A nanobody against a PilT protein domain protein

The target is a PilT protein domain protein from Spirochaetia, possibly a single domain of it: MKRILIDTNIILDYLMNRDPFFENSKKIIDLCVNNIIECYIAAHTITNLFYILRKYYSYSERKEIILELYKIFTIIPIDDKKINLVLIDKDCKDIEDGLQIECAKEYDLDYIVTRNTSDFFNSKIKAIEHNIFITLIE

The starting nanobody, numbered sequentially along its chain: QVQLQESGGGLVQAGGSLRLSCKASGIFVDMTDMTWYRQAPGKERELVALITRDGDIKTVDSVKGRFTISRDNVQNTVYLEMNNLKPEDTAVYYCNARTYYLRIDYWGQGTQVTVSS

Folding the sequences together gives this model.
Amino acid sequence: MKRILIDTNIILDYLMNRDPFFENSKKIIDLCVNNIIECYIAAHTITNLFYILRKYYSYSERKEIILELYKIFTIIPIDDKKINLVLIDKDCKDIEDGLQIECAKEYDLDYIVTRNTSDFFNSKIKAIEHNIFITLIE
Amino acid sequence: QVQLQESGGGLVQAGGSLRLSCKASGIFVDMTDMTWYRQAPGKERELVALITRDGDIKTVDSVKGRFTISRDNVQNTVYLEMNNLKPEDTAVYYCNARTYYLRIDYWGQGTQVTVSS
């Protein structure tokens, strides 16, 4: 059973029906729901979703949405050790992607699943596009 | 972990009655849309009855007046009361819970209903 970290953008594409990415994002979510793969997200994905969804949903509605996601994913906490590792890494160009990488490393995950692998260049945990990952599982 | 467990199926003679139950855990039946589906051999799975989160009920015409969907929020269970059963009602009956915002479907494993003439 593959254990994967799901990039924030996969979840956003699903939540916001963003074409052409929605269908592959839905397939990843369905694999998680059916326990075909073990699915993880970094804790800061939650705060990002809360902020982005504010345009569409009330505070209480956003809490319910996040609780629906919580039933699907294991959330990896962010602590001062991961933050420090990201801040001292001279090759890290984006703190949010760096924190996802450190979360995937801590749990020794198989892949980071994303639609843009260049965002995870030099990640010790291999990044894979969602469309390619789906063919690997099928 | 979300689980749906159907029960109450079996063999019954035409004109008889059965009550199917769907016990939910990890999800609340009053916070989701709950649907009974059925699938007869060689046919596509079809909707039978639906109760929405808000309590609105829909039943398909072929079972209207014979089948009644209800829920018990205390027992976290959805029911399908099936009366005046006909051989054409023979199928595997599936419970479905669909989440309100993300429209994620959870399925039970199904319970067999067989109606003999």

All structures here are computed, and each change in binding reflects a model's assessment of the predicted interface, not a measurement.

The first step, Arg53Ala + Tyr101Val, is predicted to destabilize the complex relative to the starting design, which serves as the reference. In the binder's CDR2, Arg53 forms a salt bridge with target Glu64 that alanine cannot make. In CDR3, Tyr101 lies against target Tyr57 and the helical residues Glu61, Glu64, Ile65 and Glu68. The binder now docks differently, with the smaller valine against target Leu15, Ile65, Glu68 and Leu69. Either the lost charge pair or the lost ring could be responsible.

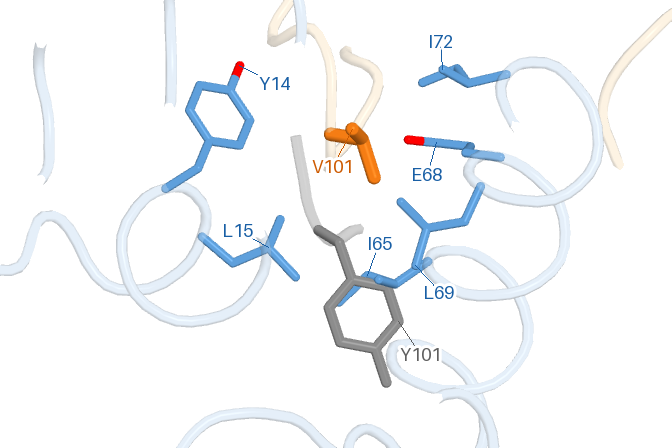
Tyr101Val near target Leu15, Ile65, Glu68 and Leu69, with the old binder laid onto the new pose, the old side chain gray, the new one orange and target residues blue. Throughout, dashed lines are the polar contacts of just the one model drawn; the text goes by what most predictions agree on, which may be fewer bonds.

With Tyr100Ala + Asp105Glu, both in CDR3, the complex is predicted to be less stable. Alanine keeps the backbone hydrogen bond to target Glu68, and binder residue 105 still only grazes target Val33. The binder's Ile27 even gains contact with target Lys71, so the contacts do not explain the decline.

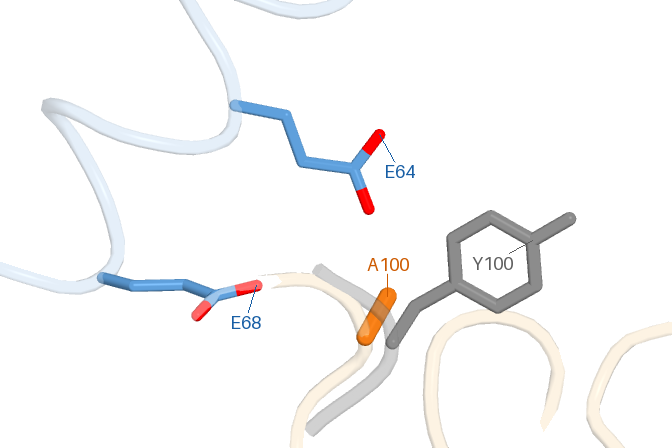
Tyr100Ala beside target Glu64 and Glu68.

Tyr100Val + Tyr101Leu is predicted to destabilize the complex. Leucine still meets target Glu61, Glu64 and Ile65 but does not reach Tyr57, and both mutated positions lose their backbone hydrogen bonds to target Glu68. The binder's Leu102 and Ile104 pick up target Ile65 and Tyr14 respectively, which apparently cannot compensate for the lost anchoring.

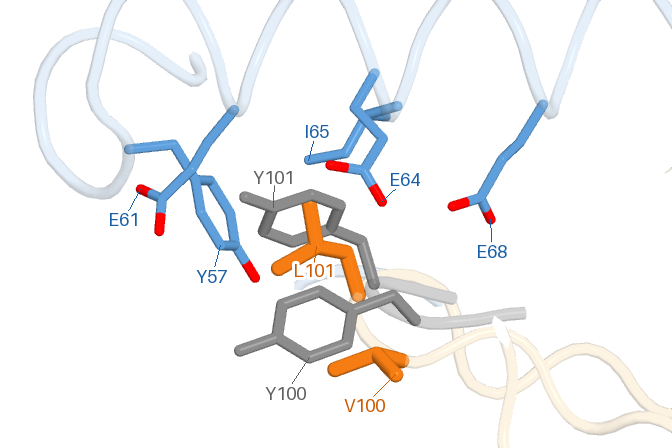
Tyr100Val + Tyr101Leu with target Tyr57, Glu61, Ile65 and Glu68.

The next step, Tyr101Thr + Leu102Met, lowers the predicted stability of the complex. In the reference, binder Leu102 nestles among target Tyr14, Leu15, Glu68 and Leu69, with backbone hydrogen bonds to Tyr14 and Glu68. Methionine preserves this arrangement and adds Ile65. Threonine hydrogen-bonds to target Glu64, but binder residues 100 and 101 again lose their bonds to Glu68, a plausible cost despite new contacts between CDR3 and target Tyr14.

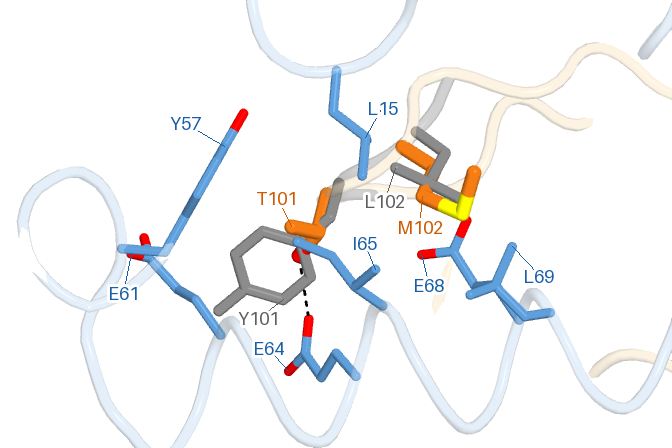
Tyr101Thr + Leu102Met among target Leu15, Tyr57, Glu64, Glu68 and Leu69.

Met31His + Tyr100Thr leaves predicted stability essentially unchanged, and the reference stands. In CDR1, histidine gives up only a glancing contact with target Glu64. Threonine retains the backbone bond to target Glu68, and binder Ile27 again meets target Lys71. The ring at position 100 thus seems dispensable, at least in this pairing.

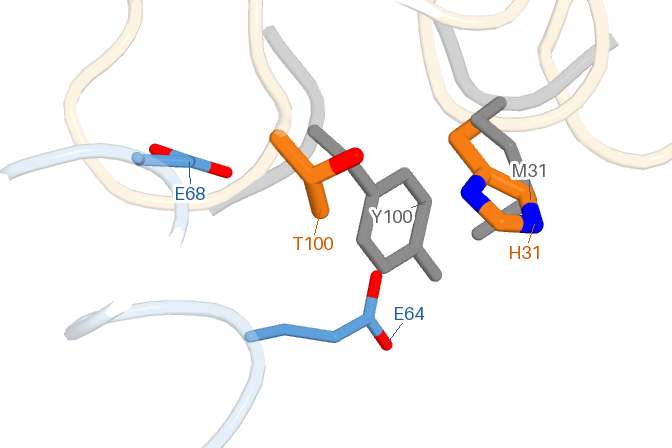
Met31His + Tyr100Thr near target Glu64 and Glu68.

Tyr101Val + Leu102Met is predicted to destabilize the complex severely. No reliable binding arrangement emerges, so new contacts cannot be described. Each mutation has appeared in a milder outcome with a different partner. Together they may disturb the adjacent anchors of CDR3 too much for the loop to settle.

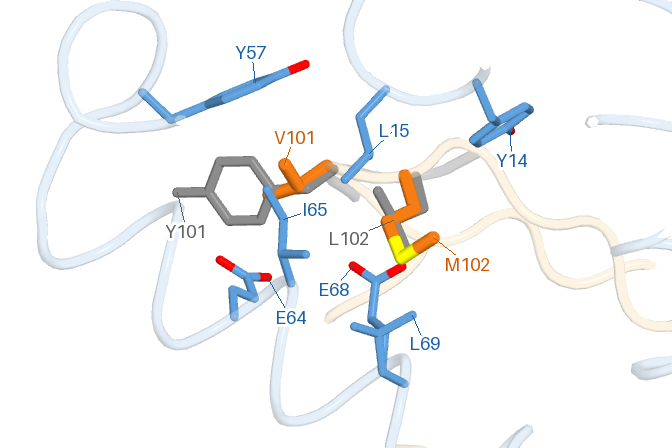
Tyr101Val + Leu102Met with target Tyr14, Leu15, Tyr57, Ile65 and Glu68.

For Tyr101Asp + Leu102Tyr, the prediction is a strongly destabilized complex with an uncertain pose. Aspartate brings negative charge to a position bordered by target Glu61, Glu64 and Glu68, while tyrosine needs more room than leucine beside target Leu15 and Leu69. Repulsion and crowding are both reasonable suspects.

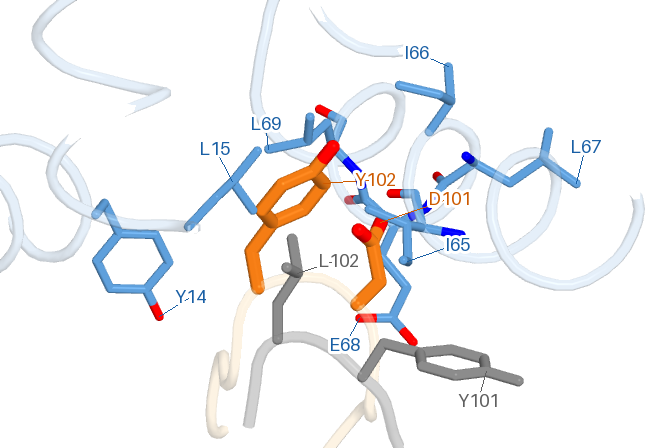
Tyr101Asp + Leu102Tyr laid onto the earlier design's pose, near target Tyr14, Leu15, Ile65, Glu68 and Leu69.

Gly26Pro + Arg53Lys + Asp105Gln + Tyr106Asn is predicted to destabilize the complex greatly, and the binder finds no dependable placement. Proline constrains CDR1 where Gly26 makes a backbone hydrogen bond to target Lys71. Lysine keeps the charge of Arg53 but changes its reach and geometry, and asparagine removes the CDR3 ring that covers target Val33. No single mutation can be assigned the blame.

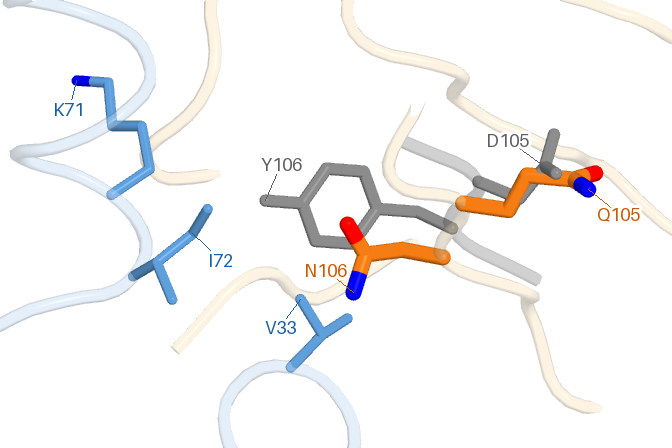
Asp105Gln + Tyr106Asn near target Val33, Lys71 and Ile72.

Tyr101Asn + Tyr106Ile brings a large predicted destabilization, leaving the docking unresolved. The reference uses these tyrosines on separate patches of the target, one around Ile65 and one at Val33. Asparagine offers little nonpolar surface, and isoleucine, although hydrophobic, may not cover Val33 as a flat ring does.

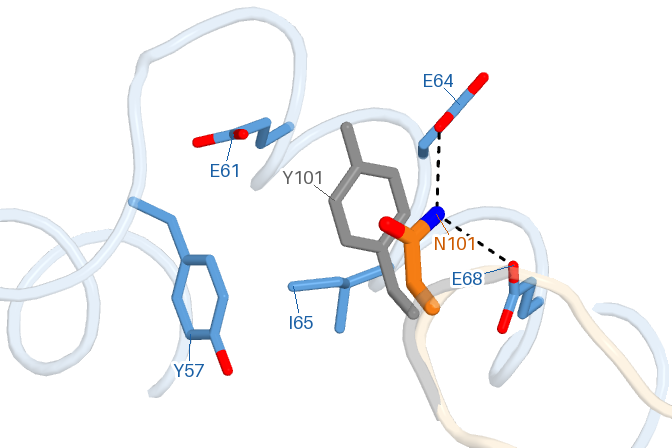
Tyr101Asn with target Tyr57, Glu61, Glu64, Ile65 and Glu68.

With Thr99His + Tyr101Asn, the complex is predicted to be far less stable, and its geometry is unclear. The small hydroxyl-bearing Thr99 of CDR3 both touches and hydrogen-bonds to target Glu68. A bulkier histidine may not fit there, although the loss of binder Tyr101 could be enough by itself.

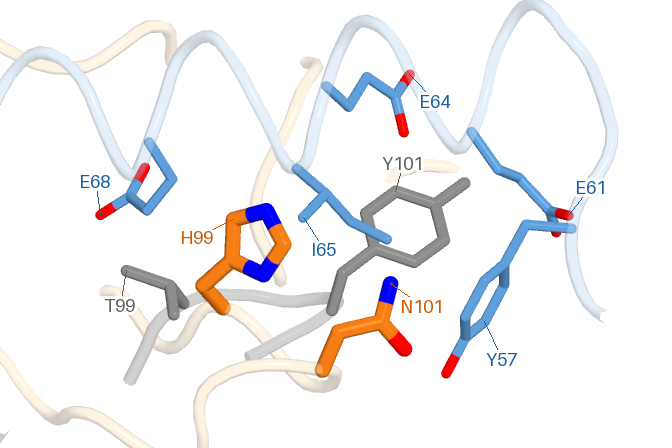
Thr99His + Tyr101Asn with target Tyr57, Glu64, Ile65 and Glu68.

Arg53Phe + Tyr106Thr is predicted to destabilize the complex sharply, again without a trustworthy pose. Phenylalanine cannot pair with the charge of target Glu64, and threonine offers target Val33 much less surface than tyrosine. Binder residues 99 to 102 are unchanged, which suggests that they need support from the flanking contacts.

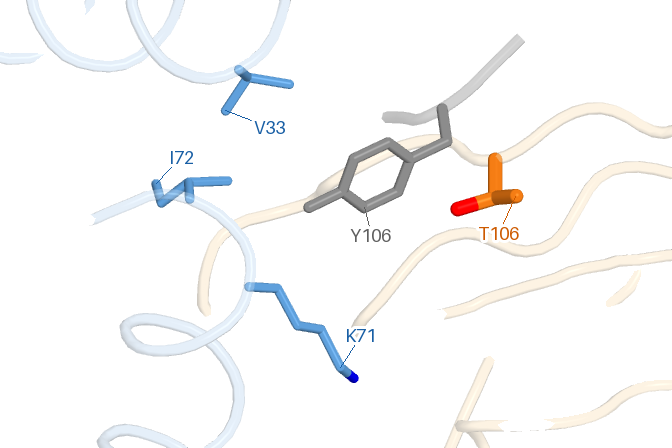
Tyr106Thr near target Val33, Lys71 and Ile72.

The step Arg53Pro + Tyr101Ile + Leu102Asn + Asp105Arg causes a steep fall in predicted stability. The model cannot place the binder with any certainty. The mutations remove the partner of target Glu64, shrink the side chain at 101 and put a polar amide where leucine met target Leu15 and Leu69. Their separate effects cannot be untangled.

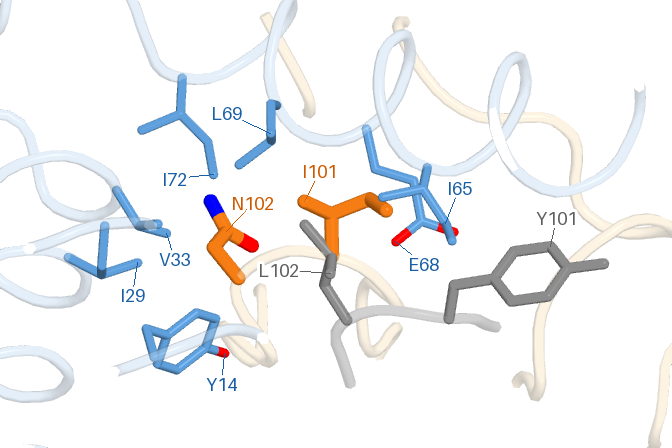
Tyr101Ile + Leu102Asn laid onto the earlier design's pose, near target Tyr14, Ile65, Glu68 and Leu69.

Ile27Tyr + Thr32Val, both in CDR1, is predicted to stabilize the complex and becomes the reference. Ile27 had no consistent contact, whereas tyrosine rests against target Lys71, whose long aliphatic stem and charged tip both suit an aromatic ring. Binder Leu102 also gains target Ile65, and residue 32 remains out of contact. The ring is an appealing explanation, but it is not tested alone, and isoleucine reached Lys71 in earlier variants without a net benefit.

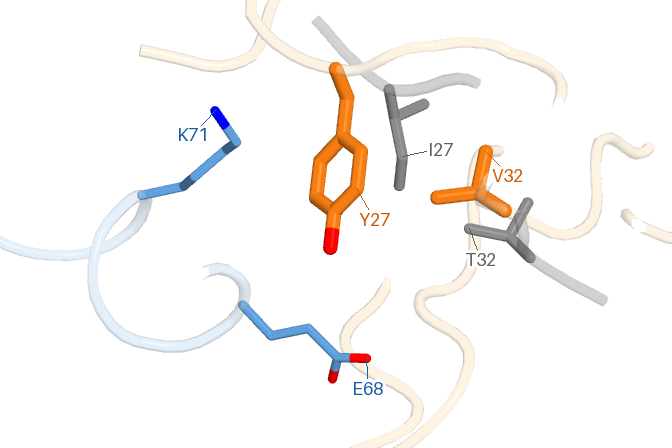
Ile27Tyr + Thr32Val with target Glu68 and Lys71.

Thr52Ser + Thr99Ser + Arg103Lys + Ile104Val raises the predicted stability of the complex, and all four mutations pass into the reference. Serine at 99 keeps the hydrogen bond to target Glu68, and valine at 104 still sits against the hydrophobic target residues Val33 and Ile72. Binder residue 103 trades a faint contact with Glu68 for one with Tyr14, residue 52 in CDR2 has no lasting contact, and Leu102 lets go of Ile65. These conservative changes preserve the main interactions, but the contacts do not account for the gain.

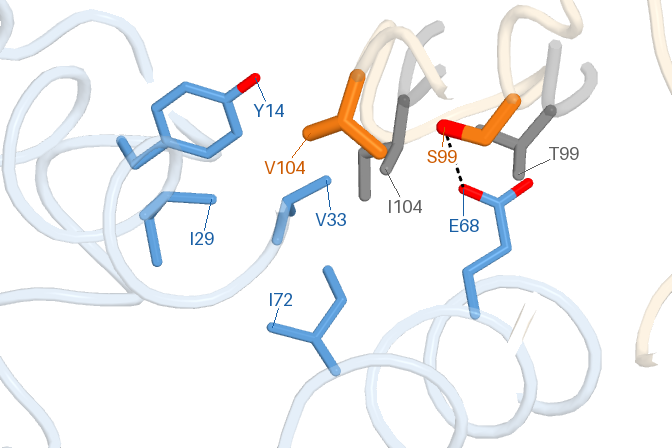
Thr99Ser + Ile104Val with target Tyr14, Val33, Glu68 and Ile72.

Phe28Glu + Asp105Gln is predicted to stabilize the complex further and is carried forward. Binder residue 28 in CDR1 has no regular contact before or after, and residue 105 still only brushes target Val33. The benefit may therefore be indirect, perhaps through loop conformation. The result also suggests that Asp105Gln was not the main problem in its earlier combination.

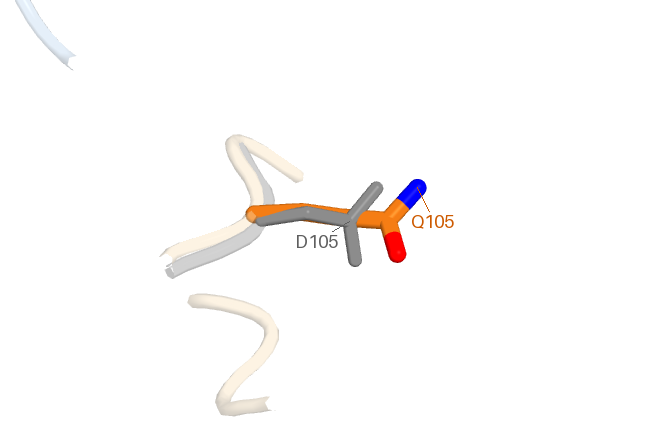
Asp105Gln, with no target residue close enough to be drawn.

Arg53Met + Ser99Asp is predicted to destabilize the complex heavily, with no credible pose, and the reference is retained. Methionine is long but uncharged, so it cannot form the salt bridge to target Glu64. Aspartate replaces a hydrogen-bond donor with a carboxylate next to target Glu68. Both changes plausibly work against this acidic helix.

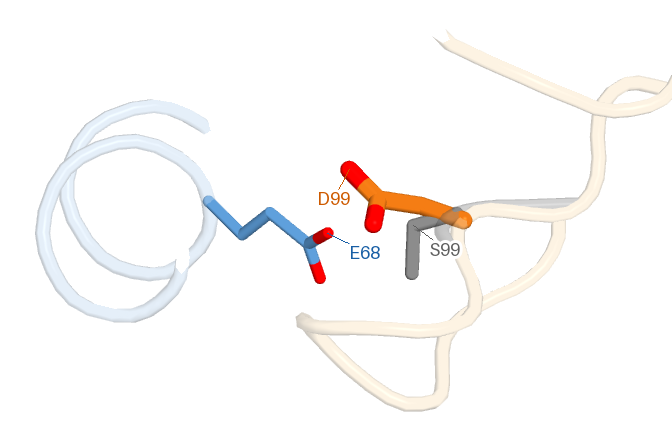
Ser99Asp laid onto the earlier design's pose, beside target Glu68.

The best design therefore carries Ile27Tyr + Phe28Glu + Thr32Val + Thr52Ser + Thr99Ser + Arg103Lys + Ile104Val + Asp105Gln. Its complex is confidently modelled and predicted to be much more stable than the starting one. Alongside the original anchors and the new Tyr27 contact, binder Gln1 hydrogen-bonds to target Asn35 and binder Met31 lies against target Glu64.

Its sequence is: QVQLQESGGGLVQAGGSLRLSCKASGYEVDMVDMTWYRQAPGKERELVALISRDGDIKTVDSVKGRFTISRDNVQNTVYLEMNNLKPEDTAVYYCNARSYYLKVQYWGQGTQVTVSS

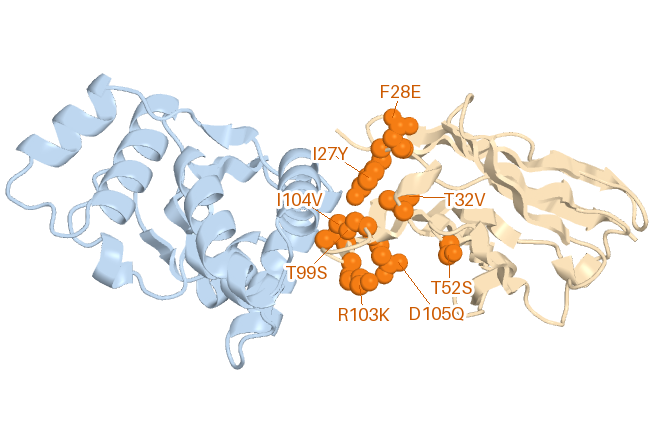
The whole final complex, with the target pale blue, the binder pale orange and side chains that differ from the start shown as orange spheres.

For this target, the predictions favor a CDR3 anchored on target Glu68, with a small hydroxyl side chain at binder position 99 and backbone hydrogen bonds at 100 to 102. They favor tyrosine at 101 across target Tyr57 and Ile65, and leucine at 102 among target Tyr14, Leu15 and Leu69. On the flanks, the preferred binder has arginine at 53 for target Glu64, a branched hydrophobic residue at 104 for Val33 and Ile72, and tyrosine at 106 for Val33. Gly26 and Tyr27 engage target Lys71, supported by the framework's Val2.

The predictions disfavor acidic side chains facing the target's glutamates, and bulky aromatic or polar replacements for binder Leu102. Every variant that replaces binder Arg53, Tyr101 or Tyr106 fares worse, though always with other mutations present. The predicted gains come from conservative or peripheral changes that leave these anchors in place.